# Reading mutations at the interface of a minibinder and ribosomal protein eL30

The starting design is an 89-residue minibinder that rests its strands and loops against the large ribosomal subunit protein eL30 from Euryarchaeota. Every structure and effect on binding described here is a computational model's best guess, and none has been measured.

Target sequence: MQIDLDKSLRSVMRTGKVLVGTRQAIKASKRGVAKLVIVASNCPGEVKKQIKESNVPVYEFPGMSVDLGPMCGKPFIVSALTILDAGESDIMALARGVQSA

Starting design: EPIDISAYLDGDNFVIDLNGEELRMLYVEGRSAEVTHYYGDYEVNAVSYFEDGIEYMNVFVIHDETQKYYEFTFERDGDDFILIDVEEH

Modelled complex:
């Protein structure tokens, strides 16, 4: 199922519960509260490895952290984004495509 | 408590001095930093842009837990970056 990522991200940032940052992504994944983690293409490999050790779905965004930040409505770079609650967003459709990553 | 921040170029590095701790990243004119640094419970990164031919560097200091952040705007002056604005979000 295809989604409009830009629209879905704007919606989850507005109506859901989301954390930005690599340390929060690792922490939330290890605690089992992360529903989905989105990582930029240039997210450090060690960060991705630690997140993937915790059976959380990981979606690899096909752009750099400098592109992901503005898509999340942030003026800074974002290497990892953690979805705790999707709210009204259809963002969790990304998890269905990456369950065995 | 208060954030004491300054910034400058040292050779090929953009240096942020944050409460006495130096955070160094490779500087390329007109490019955002691709490396995130850490200071206590904060993530720190910088984004460059040009406006009217003048280079600016925005340094973001983002609290991990609350997600609130400071935006420090520096204007380039030679090898120095002069702090011209601070916003808290």
């Amino acid at each position: 199922m295809q989604i409009d990522l830009d629209k879905s991200l704007r919606s989850v940032m507005r109506t859901g519960k989301v954390l930005v940052g690599t340390r929060q992504a690792i922490k939330a994944s290890k605690r089992g509260v992360a529903k989905l983690v989105i990582v930029a293409s240039n997210c450090p490999g060690e960060v991705k490895k630690q997140i993937k050790e915790s059976n959380v779905p990981v979606y690899e965004f096909p752009g750099m952290s400098v592109d992901l930040g503005p898509m999340c409505g942030k003026p800074f770079i974002v290497s990892a984004l953690t979805i705790l609650d999707a709210g009204e967003s259809d963002i969790m459709a990304l998890a269905r495509g990456v369950q065995s990553a | 408590e208060p954030i004491d921040i300054s910034a400058y170029l040292d050779g090929d590095n953009f240096v942020i001095d944050l409460n006495g701790e130096e955070l160094r990243m490779l500087y390329v004119e007109g490019r955002s930093a691709e490396v995130t640094h850490y200071y206590g419970d904060y993530e720190v990164n910088a984004v460059s842009y040009f406006e009217d031919g003048i280079e600016y560097m925005n340094v973001f200091v983002i609290h991990d837990e609350t997600q609130k952040y400071y935006e420090f705007t520096f204007e380039r002056d030679g090898d120095d970056f002069i702090l011209i604005d601070v916003e808290e979000h």

One side of the interface is polar. Binder Y38 and E43 hydrogen bond to target T22, while the backbones of binder G40 and Y42 bond to target R23. Binder D64 and E65 form salt bridges with target R23 and K27, respectively, and both bond to target Q24. Nearby, binder Q67 lies against target L19 and V20.

The other side is largely hydrophobic. Binder V47, F60, I62 and Y69 gather around the target loop carrying P75 and F76, and binder N45 rests on target I77.

Each design is compared with the incumbent, the best design so far. Mutations always refer to the binder.

## I62T

This mutation is predicted to destabilize the complex. Isoleucine sits against target F76, which the smaller, more polar threonine only grazes. Binder N45 shifts from target I77 to F76, and binder Y42 and E43 lose hydrogen bonds, suggesting that poorer packing here also unsettles the polar side.

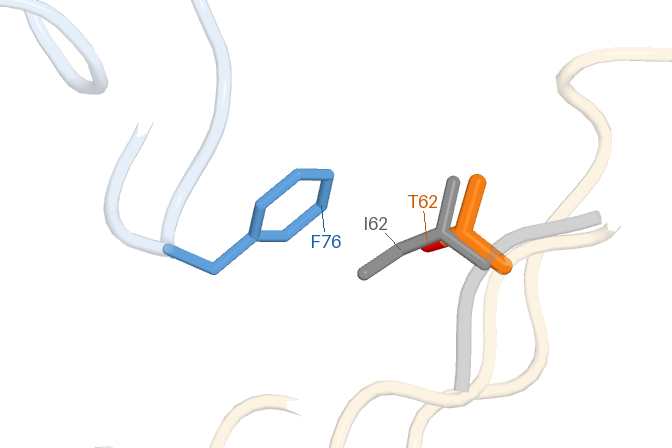
I62T beside target F76, with the old side chain in gray, the new one in orange and the target in blue. Each close-up shows one of several predicted models, with close polar atoms joined by dashes; the text follows the consensus of the predictions, so the two can differ.

## Y38E

The modelled interaction gets weaker with Y38E. Glutamate gains a salt bridge to target R23 but gives up tyrosine's hydrogen bond to target T22, and binder Y42 loses its backbone bond to R23. The new charge pair apparently fails to repay what it displaces.

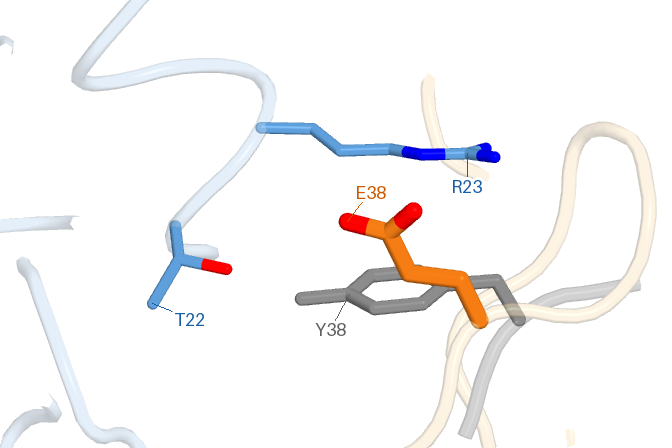
Y38E with target T22 and R23.

## I62W

I62W is predicted to be severely damaging. The design has no reliable pose, so its contacts cannot be read. Tryptophan is plausibly too bulky for the space that isoleucine fills beside target F76.

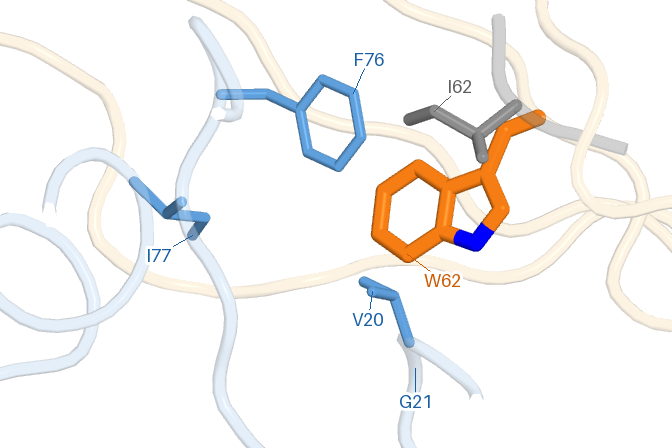
I62W among target V20, G21, F76 and I77.

## Y69W

Tryptophan at position 69 is predicted to stabilize the complex. It lies against target P75 and F76, just as tyrosine does, but its broader ring system may cover these nonpolar side chains more fully. This design becomes the incumbent.

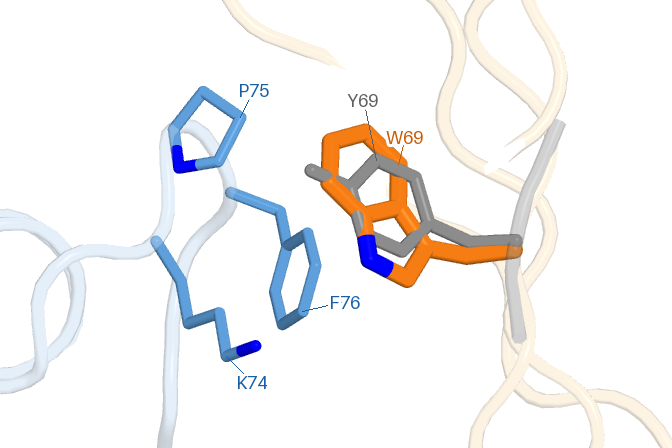
Y69W with target K74, P75 and F76.

## E43V

E43V weakens the modelled interaction. In the incumbent, glutamate rests on target G21 and hydrogen bonds to the side chain of target T22 and the backbone of T22 and R23. These residues begin a helix, where exposed backbone amides typically welcome a carboxylate. Valine cannot make such bonds and only brushes R23.

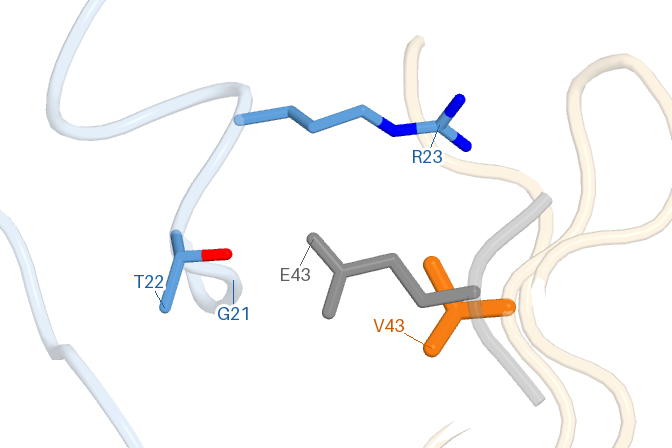
E43V beside target G21, T22 and R23.

## Y42I

A large loss of stability is predicted for Y42I. The backbone hydrogen bond to target R23 disappears, and binder E43 loses its hold on target G21 and the backbone of T22 and R23. Although tyrosine makes its contact through the main chain, its side chain may help position this stretch of strand.

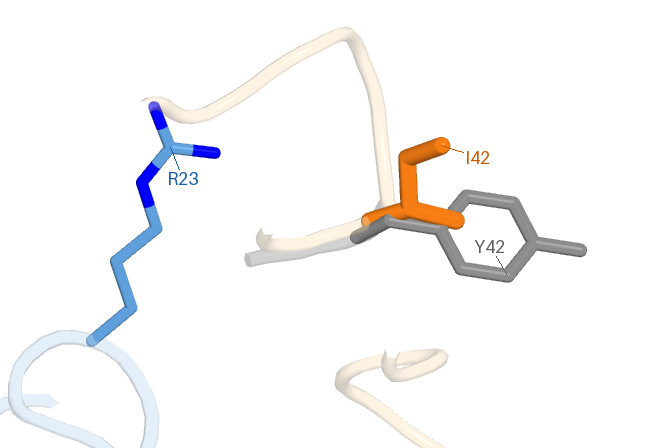
Y42I with target R23.

## N45V

The modelled interaction becomes much weaker with N45V. Asparagine lies against target I77, whereas the valine design cannot be placed with confidence. The site may need a polar amide or may disfavor a branched side chain, but the cause is unresolved.

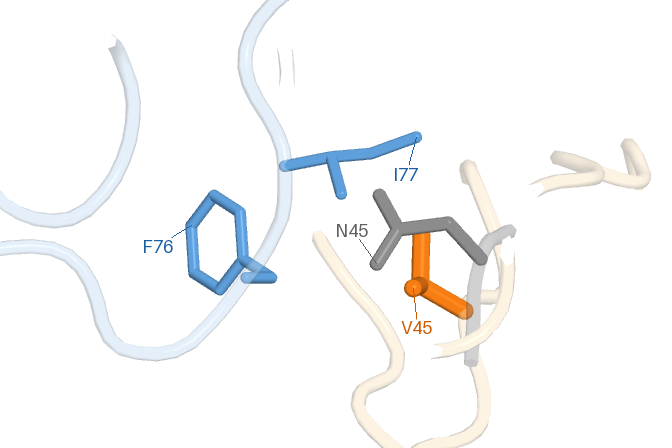
N45V near target F76 and I77.

## Y38E alongside W69

Repeated on the incumbent carrying W69, Y38E is again predicted to be damaging. Glutamate still leans on target R23, this time without a salt bridge, and the hydrogen bond to target T22 is lost. Both glutamate designs lack that bond, which points to a role for tyrosine's reach and hydroxyl group.

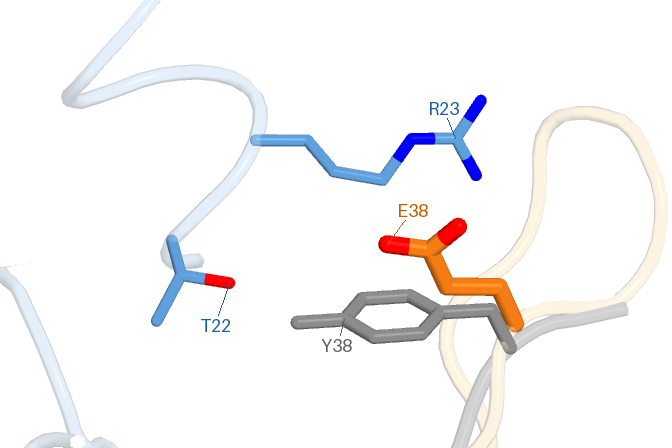
Y38E next to target T22 and R23.

## W69F

Phenylalanine in place of W69 is predicted to destabilize the complex. Both residues meet target P75 and F76, so the partners alone do not explain the difference. The result fits the idea that the larger ring covers this loop better.

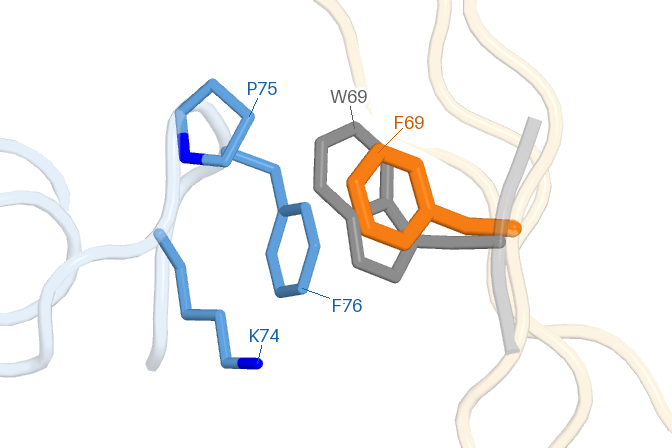
W69F with target K74, P75 and F76.

## V35E

V35E is predicted to be advantageous. Valine in this binder loop has no lasting contact with the target, and glutamate only skims target I77. A charged residue may suit the local environment better, though the contacts offer no firm explanation. The incumbent now carries V35E and Y69W.

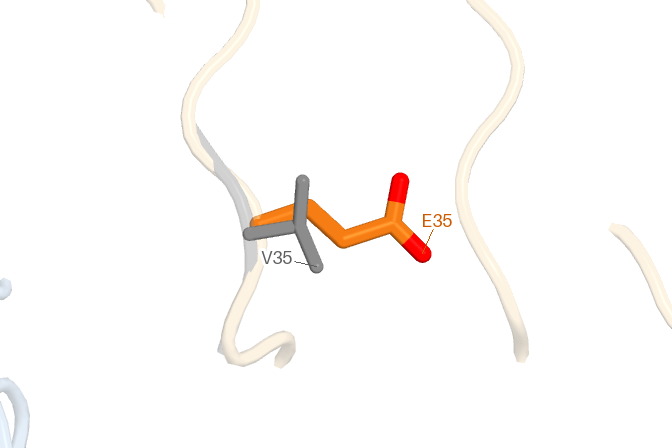
V35E, with no target residue near enough to be drawn.

## D64L

D64L is predicted to destabilize the complex greatly. Aspartate forms a salt bridge with target R23, and its backbone bonds to target Q24. The leucine design yields no trustworthy pose, and removing the arginine's negatively charged partner is a likely reason.

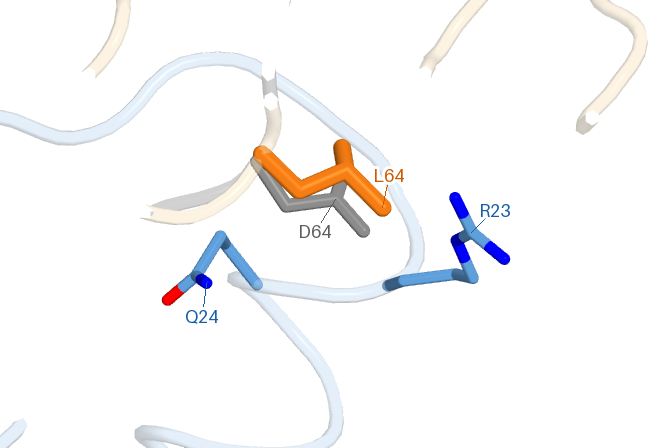
D64L laid onto the incumbent's pose, with target R23 and Q24.

## W69P

With W69P, the modelled interaction gets far weaker. Tryptophan in the current incumbent spans target K74, P75 and F76, while proline reaches only F76. Binder Y42, E43 and N45 also lose hydrogen bonds, the last to the backbone of target I77. Proline lacks an amide hydrogen and fits strands poorly, so it probably distorts the sheet as well as removing surface.

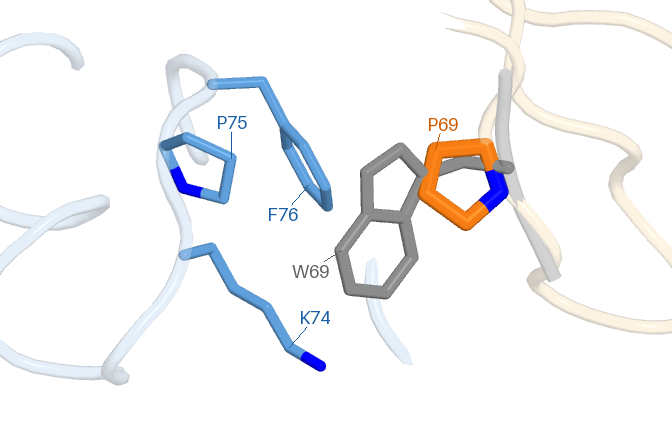
W69P beside target K74, P75 and F76.

## T36A

Trimming T36 to alanine is predicted to be damaging. Threonine lightly touches target I77 and S79, and alanine keeps only the faint contact with I77. Binder E43 also loses its bond to the backbone of target T22, hinting that this loop residue helps set how the binder sits.

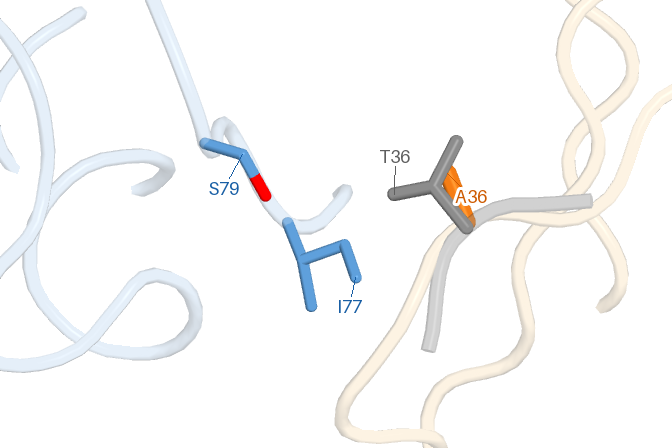
T36A with target I77 and S79.

## S32E

The complex is predicted to be far less stable with S32E. Glutamate presses against target V66, which serine scarcely reaches, while binder N45 loses its bond to the backbone of target I77. Placing a charge against a nonpolar side chain may be costly, so closer contact need not help.

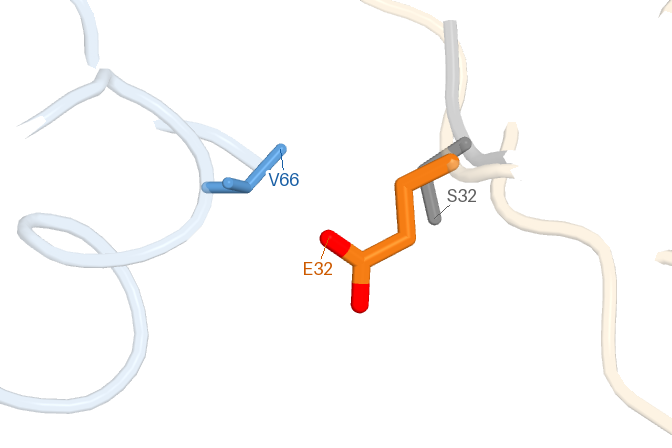
S32E next to target V66.

## W69Y

Restoring tyrosine at position 69 weakens the modelled interaction. It keeps target P75 and F76 but drops the contact that tryptophan makes with target K74. The predicted preference for the larger ring thus holds with or without V35E.

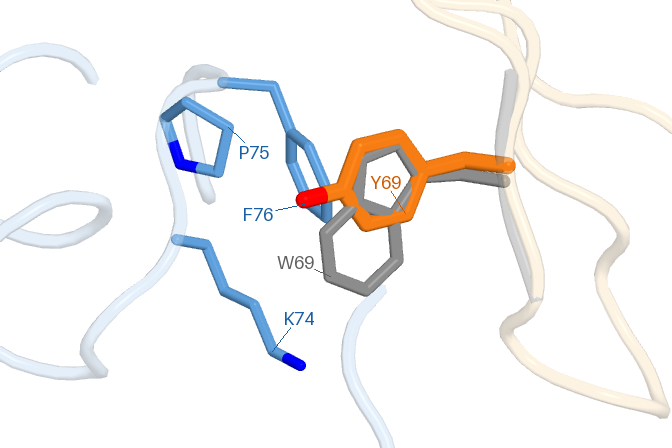
W69Y with target K74, P75 and F76.

## V61L

The modelled interaction gets stronger with V61L. Neither side chain makes sustained contact with the target, so the effect is presumably indirect. Binder E34 gains a hydrogen bond to the backbone of target V66, while binder Q67 loses its packing against target V20. Leucine may adjust the binder's own packing behind F60 and I62. The mutation joins the incumbent.

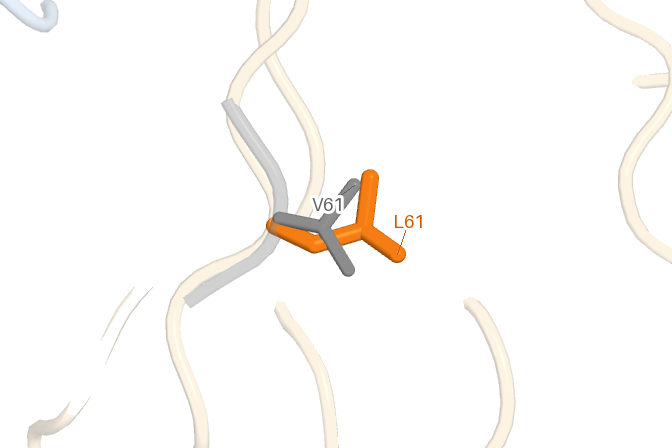
V61L, with no target residue close enough to show.

## E43N

E43N is predicted to be highly damaging. Asparagine loses glutamate's hydrogen bonds to target T22 and hardly reaches target G21. Binder Y38 also lets go of T22, and binder E34 loses bonds to target S65 and V66, although binder Q67 settles back against target V20. Together with E43V, this suggests that the site needs glutamate's length, charge or both.

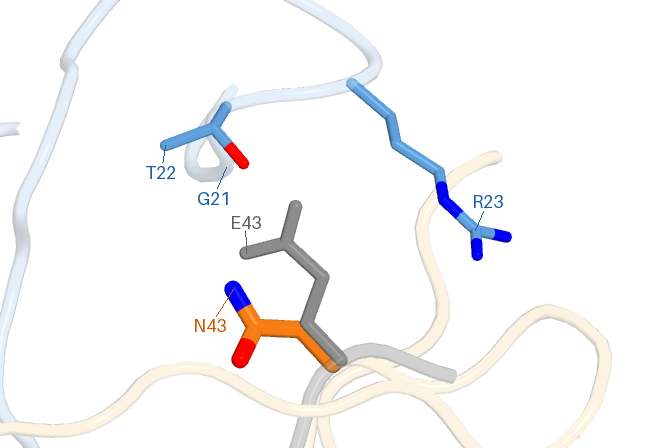
E43N beside target G21, T22 and R23.

## V35E, V61L and Y69W together

The best design overall carries V35E, V61L and Y69W. It is predicted to form a much more stable complex than the starting design, and its interface is modelled with confidence.

Final design: EPIDISAYLDGDNFVIDLNGEELRMLYVEGRSAEETHYYGDYEVNAVSYFEDGIEYMNVFLIHDETQKWYEFTFERDGDDFILIDVEEH

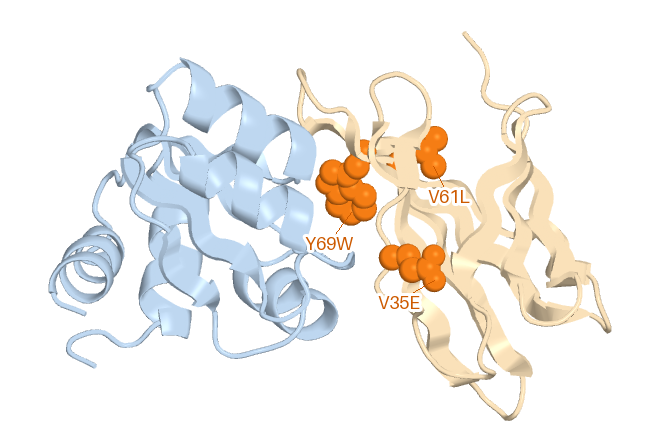
The whole final complex, with the target in pale blue, the binder in pale orange and the side chains changed by V35E, V61L and Y69W as orange spheres.

## What eL30 wants from a binder

At the target's P75 and F76, the predictions favor well-fitted hydrophobic cover. Tryptophan suits binder position 69 better than tyrosine, phenylalanine or proline, and isoleucine suits position 62 better than small, polar threonine or bulky tryptophan. Binder F60 shares this patch but is untested. Next to it, asparagine is preferred over valine at binder position 45, where it meets both the side chain and the backbone of target I77.

Around the target's T22 and R23, the predictions favor precisely placed polar partners: glutamate at binder position 43, aspartate at 64 and tyrosine at 38, with tyrosine retained at 42, whose backbone bonds to the arginine. Binder E34, G40, E65 and Q67 add further hydrogen bonds, though no mutation tests them directly.

Away from the main contacts, the predictions favor glutamate at binder position 35, leucine at 61, threonine at 36 and serine at 32, for less certain reasons. They argue most strongly against removing the acids at 43 and 64 with asparagine and leucine, crowding position 62, putting branched hydrophobic residues at 42 or 45, placing proline in the strand at 69, and pushing a glutamate from position 32 against the target's V66.